# Reading a minibinder interface on a DUF6883 protein

The surface this binder covers is a set of strands with a loop and some short helical stretches alongside, on a DUF6883 domain-containing protein from Sphingosinicellaceae. The sequence shown may be a single domain of that protein.

Target sequence: MVPDAKVRDYLLNPDNLQNGGKAGLFASFGFAAAEWSVLAAALSRHVIDNEVVAETISAHGTKYVVRCNLMSPDGRNPCMTSVWIVDVGGSIYRLVTAF

Starting minibinder, 91 residues: SMSLKERILEELKELRKRVKEAVESGDEEEKEEVRKSGLEIVDMIKELAAEQGVNLDDDADPLKWLVRVMPVQDVIDVIDFMLYMVDNHFQ

A model of the two together, with the target as the first chain:
């Protein structure tokens, strides 16, 4: 699950000072803020199609780190990192962040 | 004199090289040392952000977590993001 607010208001929002420049990074590969659902779909595929390179169990659930190729509008398909959590007792990956 | 930003960028570039060398050599002690250095650099980035009125405390914890848990050969991806962030997002 990739929350709309995470993509629209955090990852692709150039005015969000807390995203560490992620909006500019994703924009450089062709992800437009106006078409935020394109990034949401790409991230949903990223977790399914790629390798989990690390996982950590916590009191809130299990976090997973996934890399590499993210399908991008400009066709470069960069090696990106996405972080996911499955809540305790849950079965659904929820996006934490990506870069 | 060298600014905090310039010092962080220089340390990140050196750390990137050390990570590559540690992976190539298989030196487990150096792999642990590069992780420690990465955590220290995240703290320096927090200081840079604070000097410019940006509180990164909540965003820095995920970076530190990734430096701790990713395979060392993949820590380069975290370093490259930190380089991008510092070079393009802070003065």

Nothing here is measured: both the structures and the effects on binding are computed predictions. Each mutant is made from the best design so far, which I call the baseline, and compared with it. Changes always refer to the binder. The first baseline is the starting design, which has no reliably predicted position on the target.

## 1. D77T/Y84T

Quick pass on D77T/Y84T: the prediction suggests it hurts binding. Both changes put a small threonine on the binder's helix 4, one removing a negative charge and the other an aromatic ring. Neither version docks convincingly, so there are no trustworthy contacts to compare and no way to separate the two effects. The starting design stays.

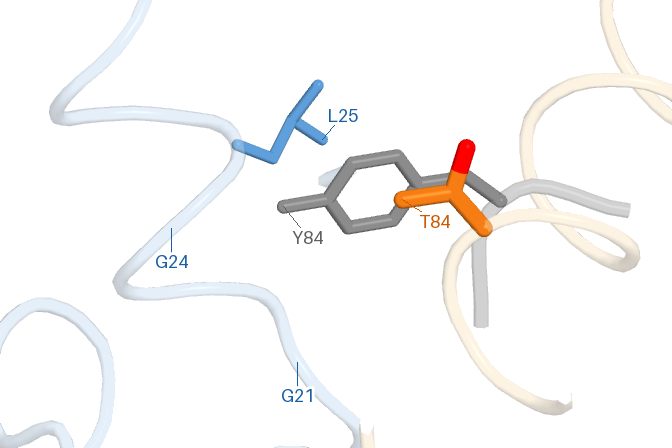
Y84T is shown near target G21, G24 and L25, with the old side chain gray, the new one orange and target residues blue, as in all the close-ups. These views use one predicted model apiece and draw its polar contacts as dashes; some don't hold up in repeat predictions, and the text doesn't count them.

## 2. D74E/M85F

The binder bearing D74E/M85F is predicted to engage the target less tightly than the baseline does. Also on helix 4, these changes lengthen an acid by one carbon and replace a flexible methionine with a rigid ring. The placement remains uncertain, so I can't tie the drop to either residue. Neither is kept.

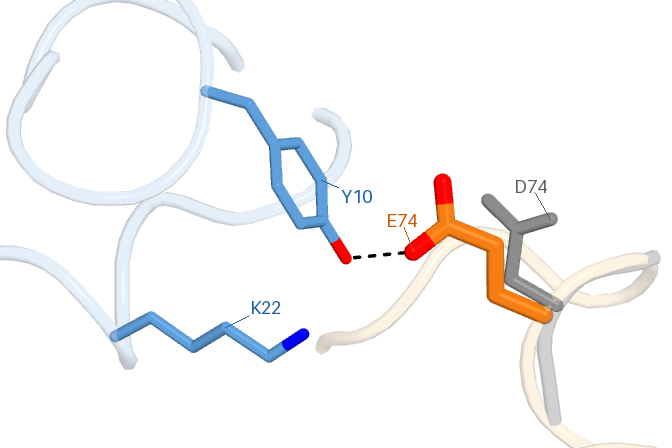
D74E is shown with target Y10 and K22, with the old binder superposed on the new pose.

## 3. Y84R

Applied to this binder, Y84R is predicted to be detrimental to binding. It replaces an aromatic side chain on helix 4 with a long, positively charged one. With no dependable complex before or after, the result says little about what this position touches. The baseline keeps its tyrosine.

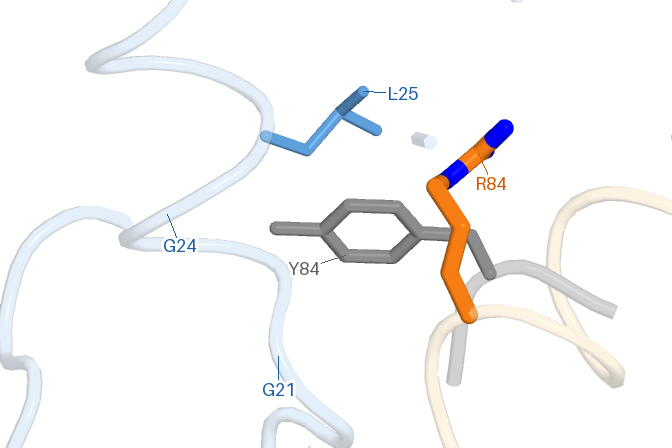
Y84R is shown alongside target G21, G24 and L25.

## 4. F81D

If F81D were made, the model expects binding would be compromised. A large hydrophobic ring on helix 4 becomes a short acid, which is generally costly to bury. That could matter, but it is only a guess while both versions lack a settled binding mode. Binder F81 stays.

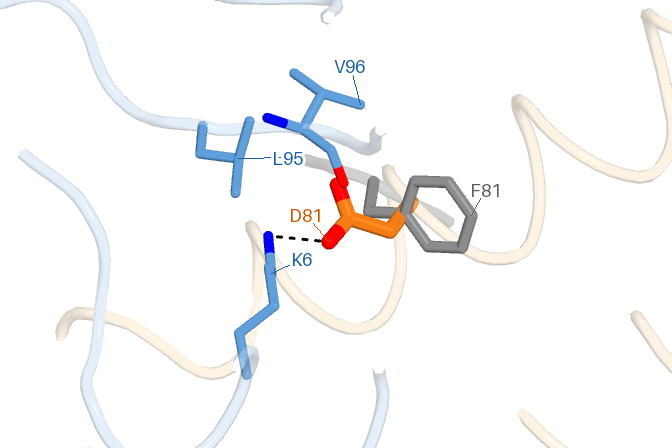
F81D is shown with target K6, L95 and V96, with the old binder superposed on the new pose.

## 5. W65F

Per the model, W65F probably boosts affinity for the target. The complex now takes on a well-defined arrangement, in which binder F65, on helix 3, rests against target T56, K63, V65 and V83.

Those are all strand residues. Two valines, a threonine methyl and the hydrocarbon stem of a lysine can make a good nonpolar bed for a ring. My inference is that phenylalanine fits where the larger tryptophan sits awkwardly, though there is no reliable tryptophan pose to check against. W65F goes into the baseline.

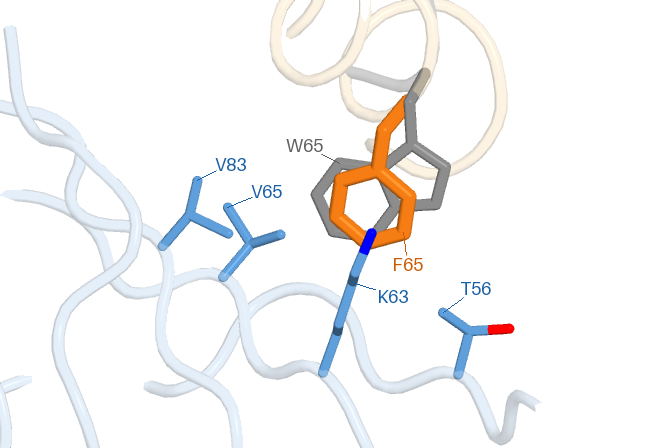
W65F is shown among target T56, K63, V65 and V83.

## 6. H89F

Quick pass on H89F: it seems to weaken predicted binding. In the baseline, binder H89 near the end of helix 4 lies against the target's loop glycines, G20 and G21. With phenylalanine, the binder's position becomes uncertain again.

Glycines leave their polar backbone exposed, and a small polar ring may suit that surface better than a purely hydrophobic one. The histidine shows no hydrogen bond there, so treat the explanation as tentative. H89 is retained.

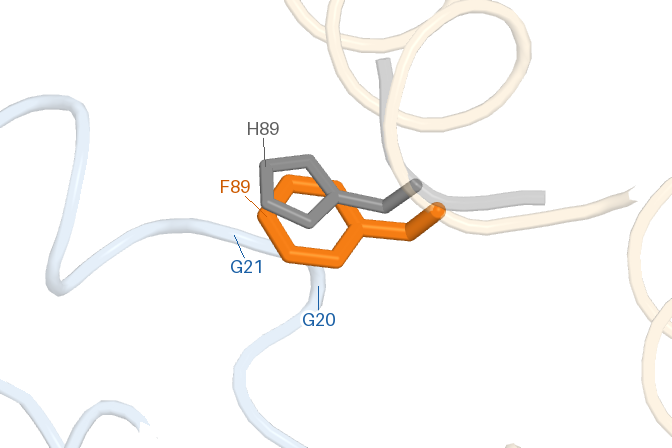
H89F is shown beside target G20 and G21.

## 7. D74H

The binder bearing D74H is predicted to engage the target far more tightly than the baseline does. Binder D74, early in helix 4, contacts target R67 and forms a salt bridge with it. The histidine keeps the contact and makes a hydrogen bond instead.

You might expect an acid to be the ideal partner for arginine. But exposed salt bridges often contribute little once the cost of shedding water is paid, and a neutral histidine can accept a hydrogen bond while offering a flat face for packing. That may help here, although the contacts alone don't account for so large a gain. D74H joins W65F in the baseline.

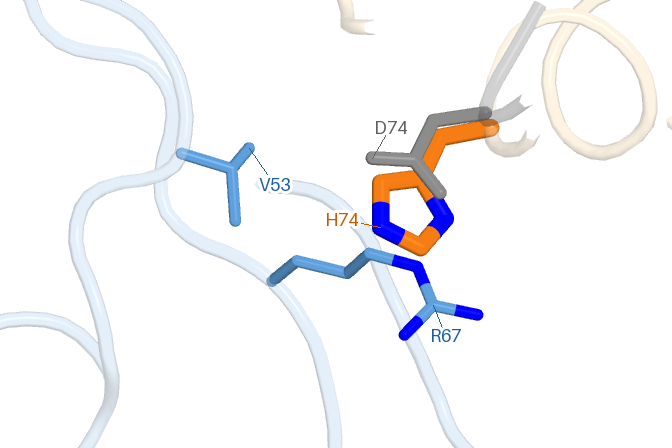
D74H is shown with target V53 and R67.

## 8. V54T/D59V

Applied to this binder, V54T/D59V is predicted to be roughly neutral for binding. Binder V54, in a loop, touches target L17 and Q18, whereas threonine reaches only L17. Binder D59, on helix 3, hydrogen bonds to target Y10 and sits against Y10 and Q18, whereas valine contacts target N19 instead.

Nearby, binder D58 picks up contact with target Y10, and binder N55 loses its backbone hydrogen bond to target Q18. This edge of the interface appears able to rearrange at little net cost, though the two changes could also be offsetting each other. The baseline stays as it is.

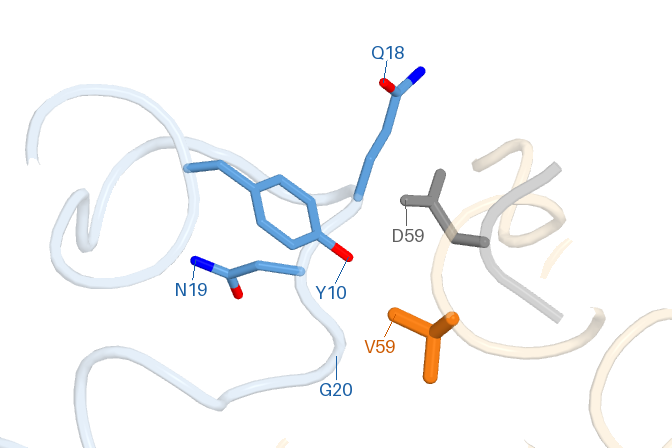
D59V is shown near target Y10, Q18, N19 and G20.

## 9. F90V

If F90V were made, the prediction is that binding would be badly compromised. Binder F90 sits in the tail after helix 4 and makes no consistent contact with the target, yet with valine the model can no longer place the binder reliably.

The contacts don't explain this. The ring might support the binder's own structure near H89, but that is speculation. The change is dropped.

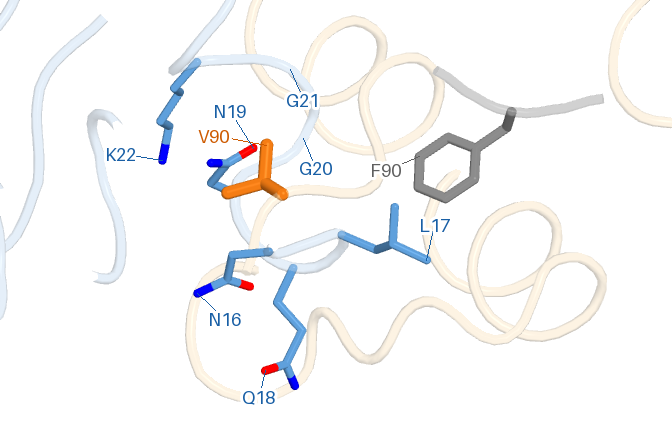
F90V is shown near target N16 through K22, with the mutant superposed on the earlier design's pose.

## 10. L66F/P71Q

Per the model, L66F/P71Q probably lowers affinity sharply. Binder L66, on helix 3, nestles among target V65, T81, V83 and F99. Binder P71, in the loop between helices 3 and 4, leans on target V53. The double mutant has no convincing docked position.

Phenylalanine could crowd a site that leucine already fills, while glutamine gives up proline's rigidity and its compact nonpolar contact. Either or both could be responsible, and neither is carried forward.

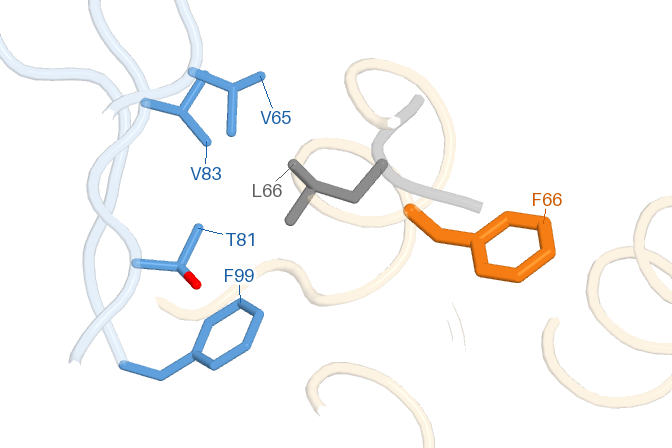
L66F is shown with target V65, T81, V83 and F99, with the mutant superposed on the earlier design's pose.

## 11. M70W

Quick pass on M70W: the model suggests it hurts binding a great deal. Binder M70, in the same connecting loop, touches target V65, and the tryptophan version loses the well-defined complex.

Methionine is slim and can bend to follow a surface. Tryptophan is hydrophobic too, but its broad, rigid ring system may not fit between this loop and the target's strands. M70 remains in place.

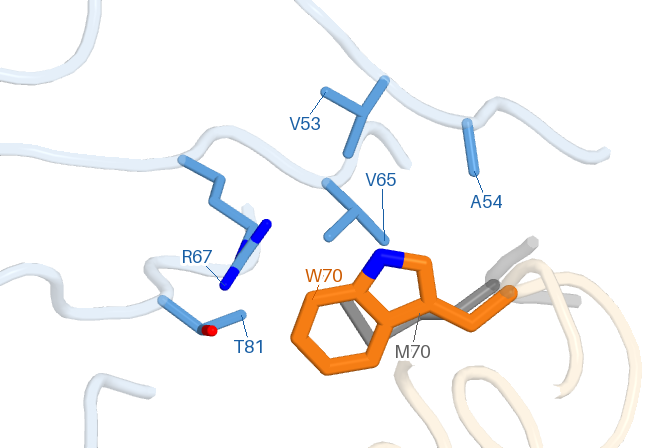
M70W is shown among target V53, A54, V65, R67 and T81.

## 12. L66R

The binder bearing L66R is predicted to engage the target much less tightly than the baseline does. The leucine's contacts with target V65, T81, V83 and F99 give way to an unresolved binding mode.

This single change does isolate position 66. Arginine brings extra length and a charge into a mostly nonpolar patch with no acid among those neighbors to pair with it. Along with the less conclusive L66F/P71Q result, it suggests a site suited to a medium-sized aliphatic side chain. The baseline keeps L66.

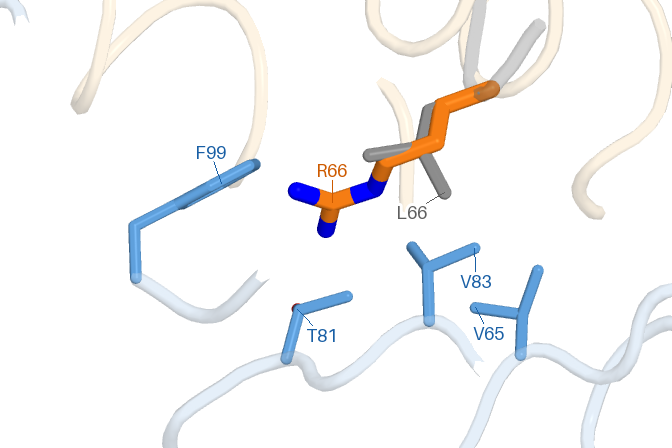
L66R is shown with target V65, T81, V83 and F99, with the mutant superposed on the earlier design's pose.

## 13. F81L

Applied to this binder, F81L is predicted to be strongly detrimental to binding. Binder F81 spans target K22, L25 and F99, while leucine reaches only F99. The complex keeps a defined pose, but binder D59 stops packing against target Y10, and binder Y84 loses its hydrogen bond to the backbone of target G21.

The phenyl ring seems to bridge the target's helical and strand surfaces, perhaps steadying the contacts around it. Being hydrophobic is apparently not enough without that reach. The earlier F81D result fits this reading, and F81 is kept.

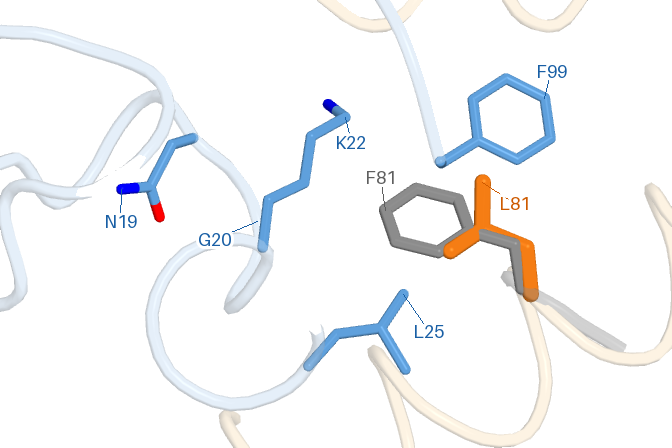
F81L is shown with target N19, G20, K22, L25 and F99.

## 14. Y84R

If Y84R were made on the present baseline, the model expects binding would be improved. Binder Y84 hydrogen bonds to the backbone of target G21 and L25 and lies against both. Arginine retains only the hydrogen bond to G21 and the packing against L25.

The contacts thin out, so they don't explain the gain by themselves. Arginine is a good donor to backbone carbonyls and may make the remaining bond more favorably. The same change fares worse in mutant 3, before W65F and D74H, so its benefit appears to depend on the background, plausibly on having a settled interface. This time Y84R is carried forward.

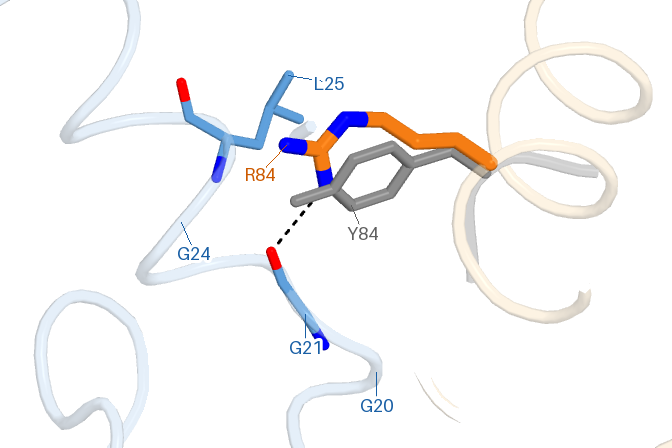
Y84R is shown with target G20, G21, G24 and L25.

## 15. V54T/M70K

Per the model, V54T/M70K probably causes a large drop in affinity. In the baseline, binder V54 contacts target L17 and Q18, and binder M70 contacts target V65. With both loop positions changed, the docking becomes unreliable.

V54T is tolerated alongside D59V in mutant 8, so I suspect M70K, which puts a charge where methionine meets a valine. Together with M70W, that would point to a need for something both slender and nonpolar. Neither change is tested alone, however, and both are discarded.

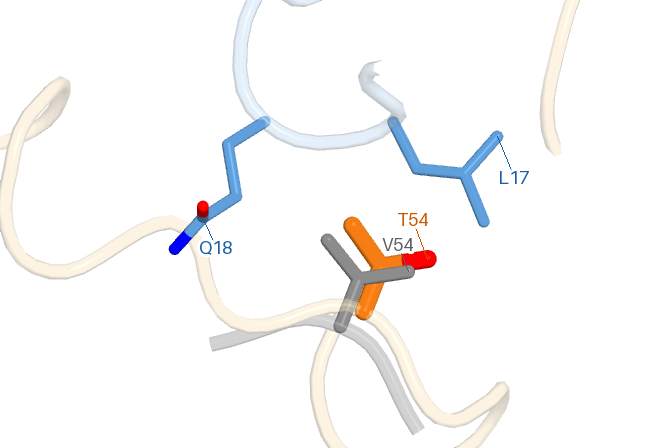
V54T is shown beside target L17 and Q18, with the mutant superposed on the earlier design's pose.

## 16. P62N/L63F

Quick pass on P62N/L63F: it seems to help predicted binding. Both helix 3 positions keep their partners, with binder N62 against target T97 and binder F63 against target F99. Binder D59 gains a salt bridge to target K22. Meanwhile, binder L56 and D59 lose contact with target Q18, and binder L66 with target T81.

Phenylalanine offers ring-to-ring packing with target F99, and replacing proline may let the start of the helix settle differently. The credit belongs to the pair, since neither change is isolated. Both are kept.

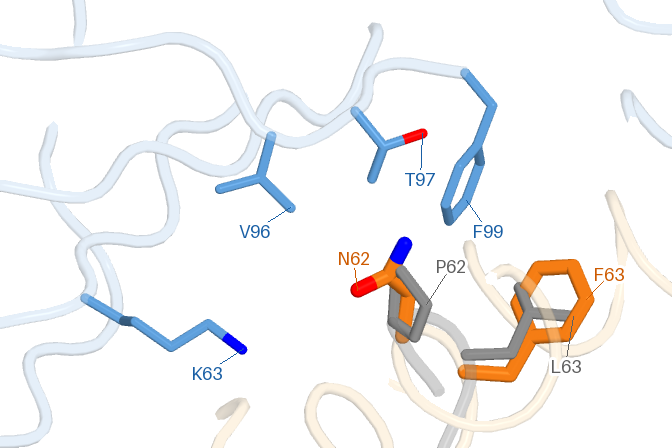
P62N/L63F is shown with target K63, V96, T97 and F99.

## What this target wants from a binder

The best design overall carries P62N/L63F/W65F/D74H/Y84R. It has a confidently modelled interface and is predicted to bind far better than the starting design.

Final sequence: SMSLKERILEELKELRKRVKEAVESGDEEEKEEVRKSGLEIVDMIKELAAEQGVNLDDDADNFKFLVRVMPVQHVIDVIDFMLRMVDNHFQ

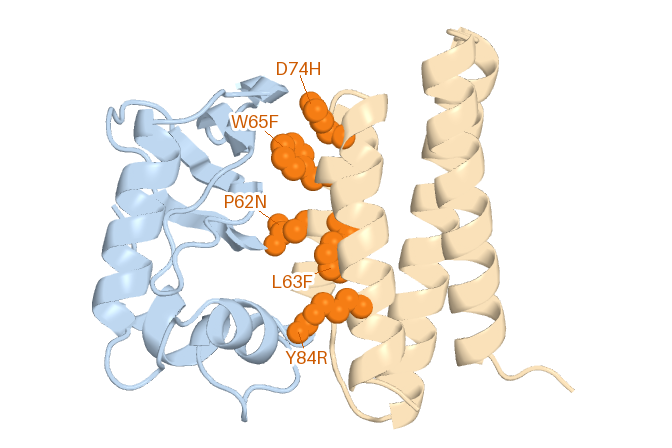
The whole final complex is shown with the target pale blue, the binder pale orange and the side chains that differ from the start as orange spheres.

The predictions favor a hydrophobic center with closely matched side chains. On the binder, that means phenylalanine at 65 over target T56, K63, V65 and V83, leucine at 66 against target V65, V83 and F99, and a slim nonpolar residue at 70 on target V65. Binder position 81 does best with a ring that spans target K22, L25 and F99. Binder F63 also meets target F99, though it is supported only together with N62.

Around that center, they favor polar partners. Binder H74 hydrogen bonds to target R67, which also forms a salt bridge with binder D77. Binder R84 bonds to the backbone of target G21 once the rest of the interface is in place, and binder H89 covers the target's glycine pair. The edge around binder positions 54 and 59 looks more forgiving.

They disfavor tryptophan at binder positions 65 and 70, arginine at 66 and probably lysine at 70, a smaller side chain at 81, and phenylalanine at 89. They also favor leaving binder F90 alone, even though it has no steady contact with the target.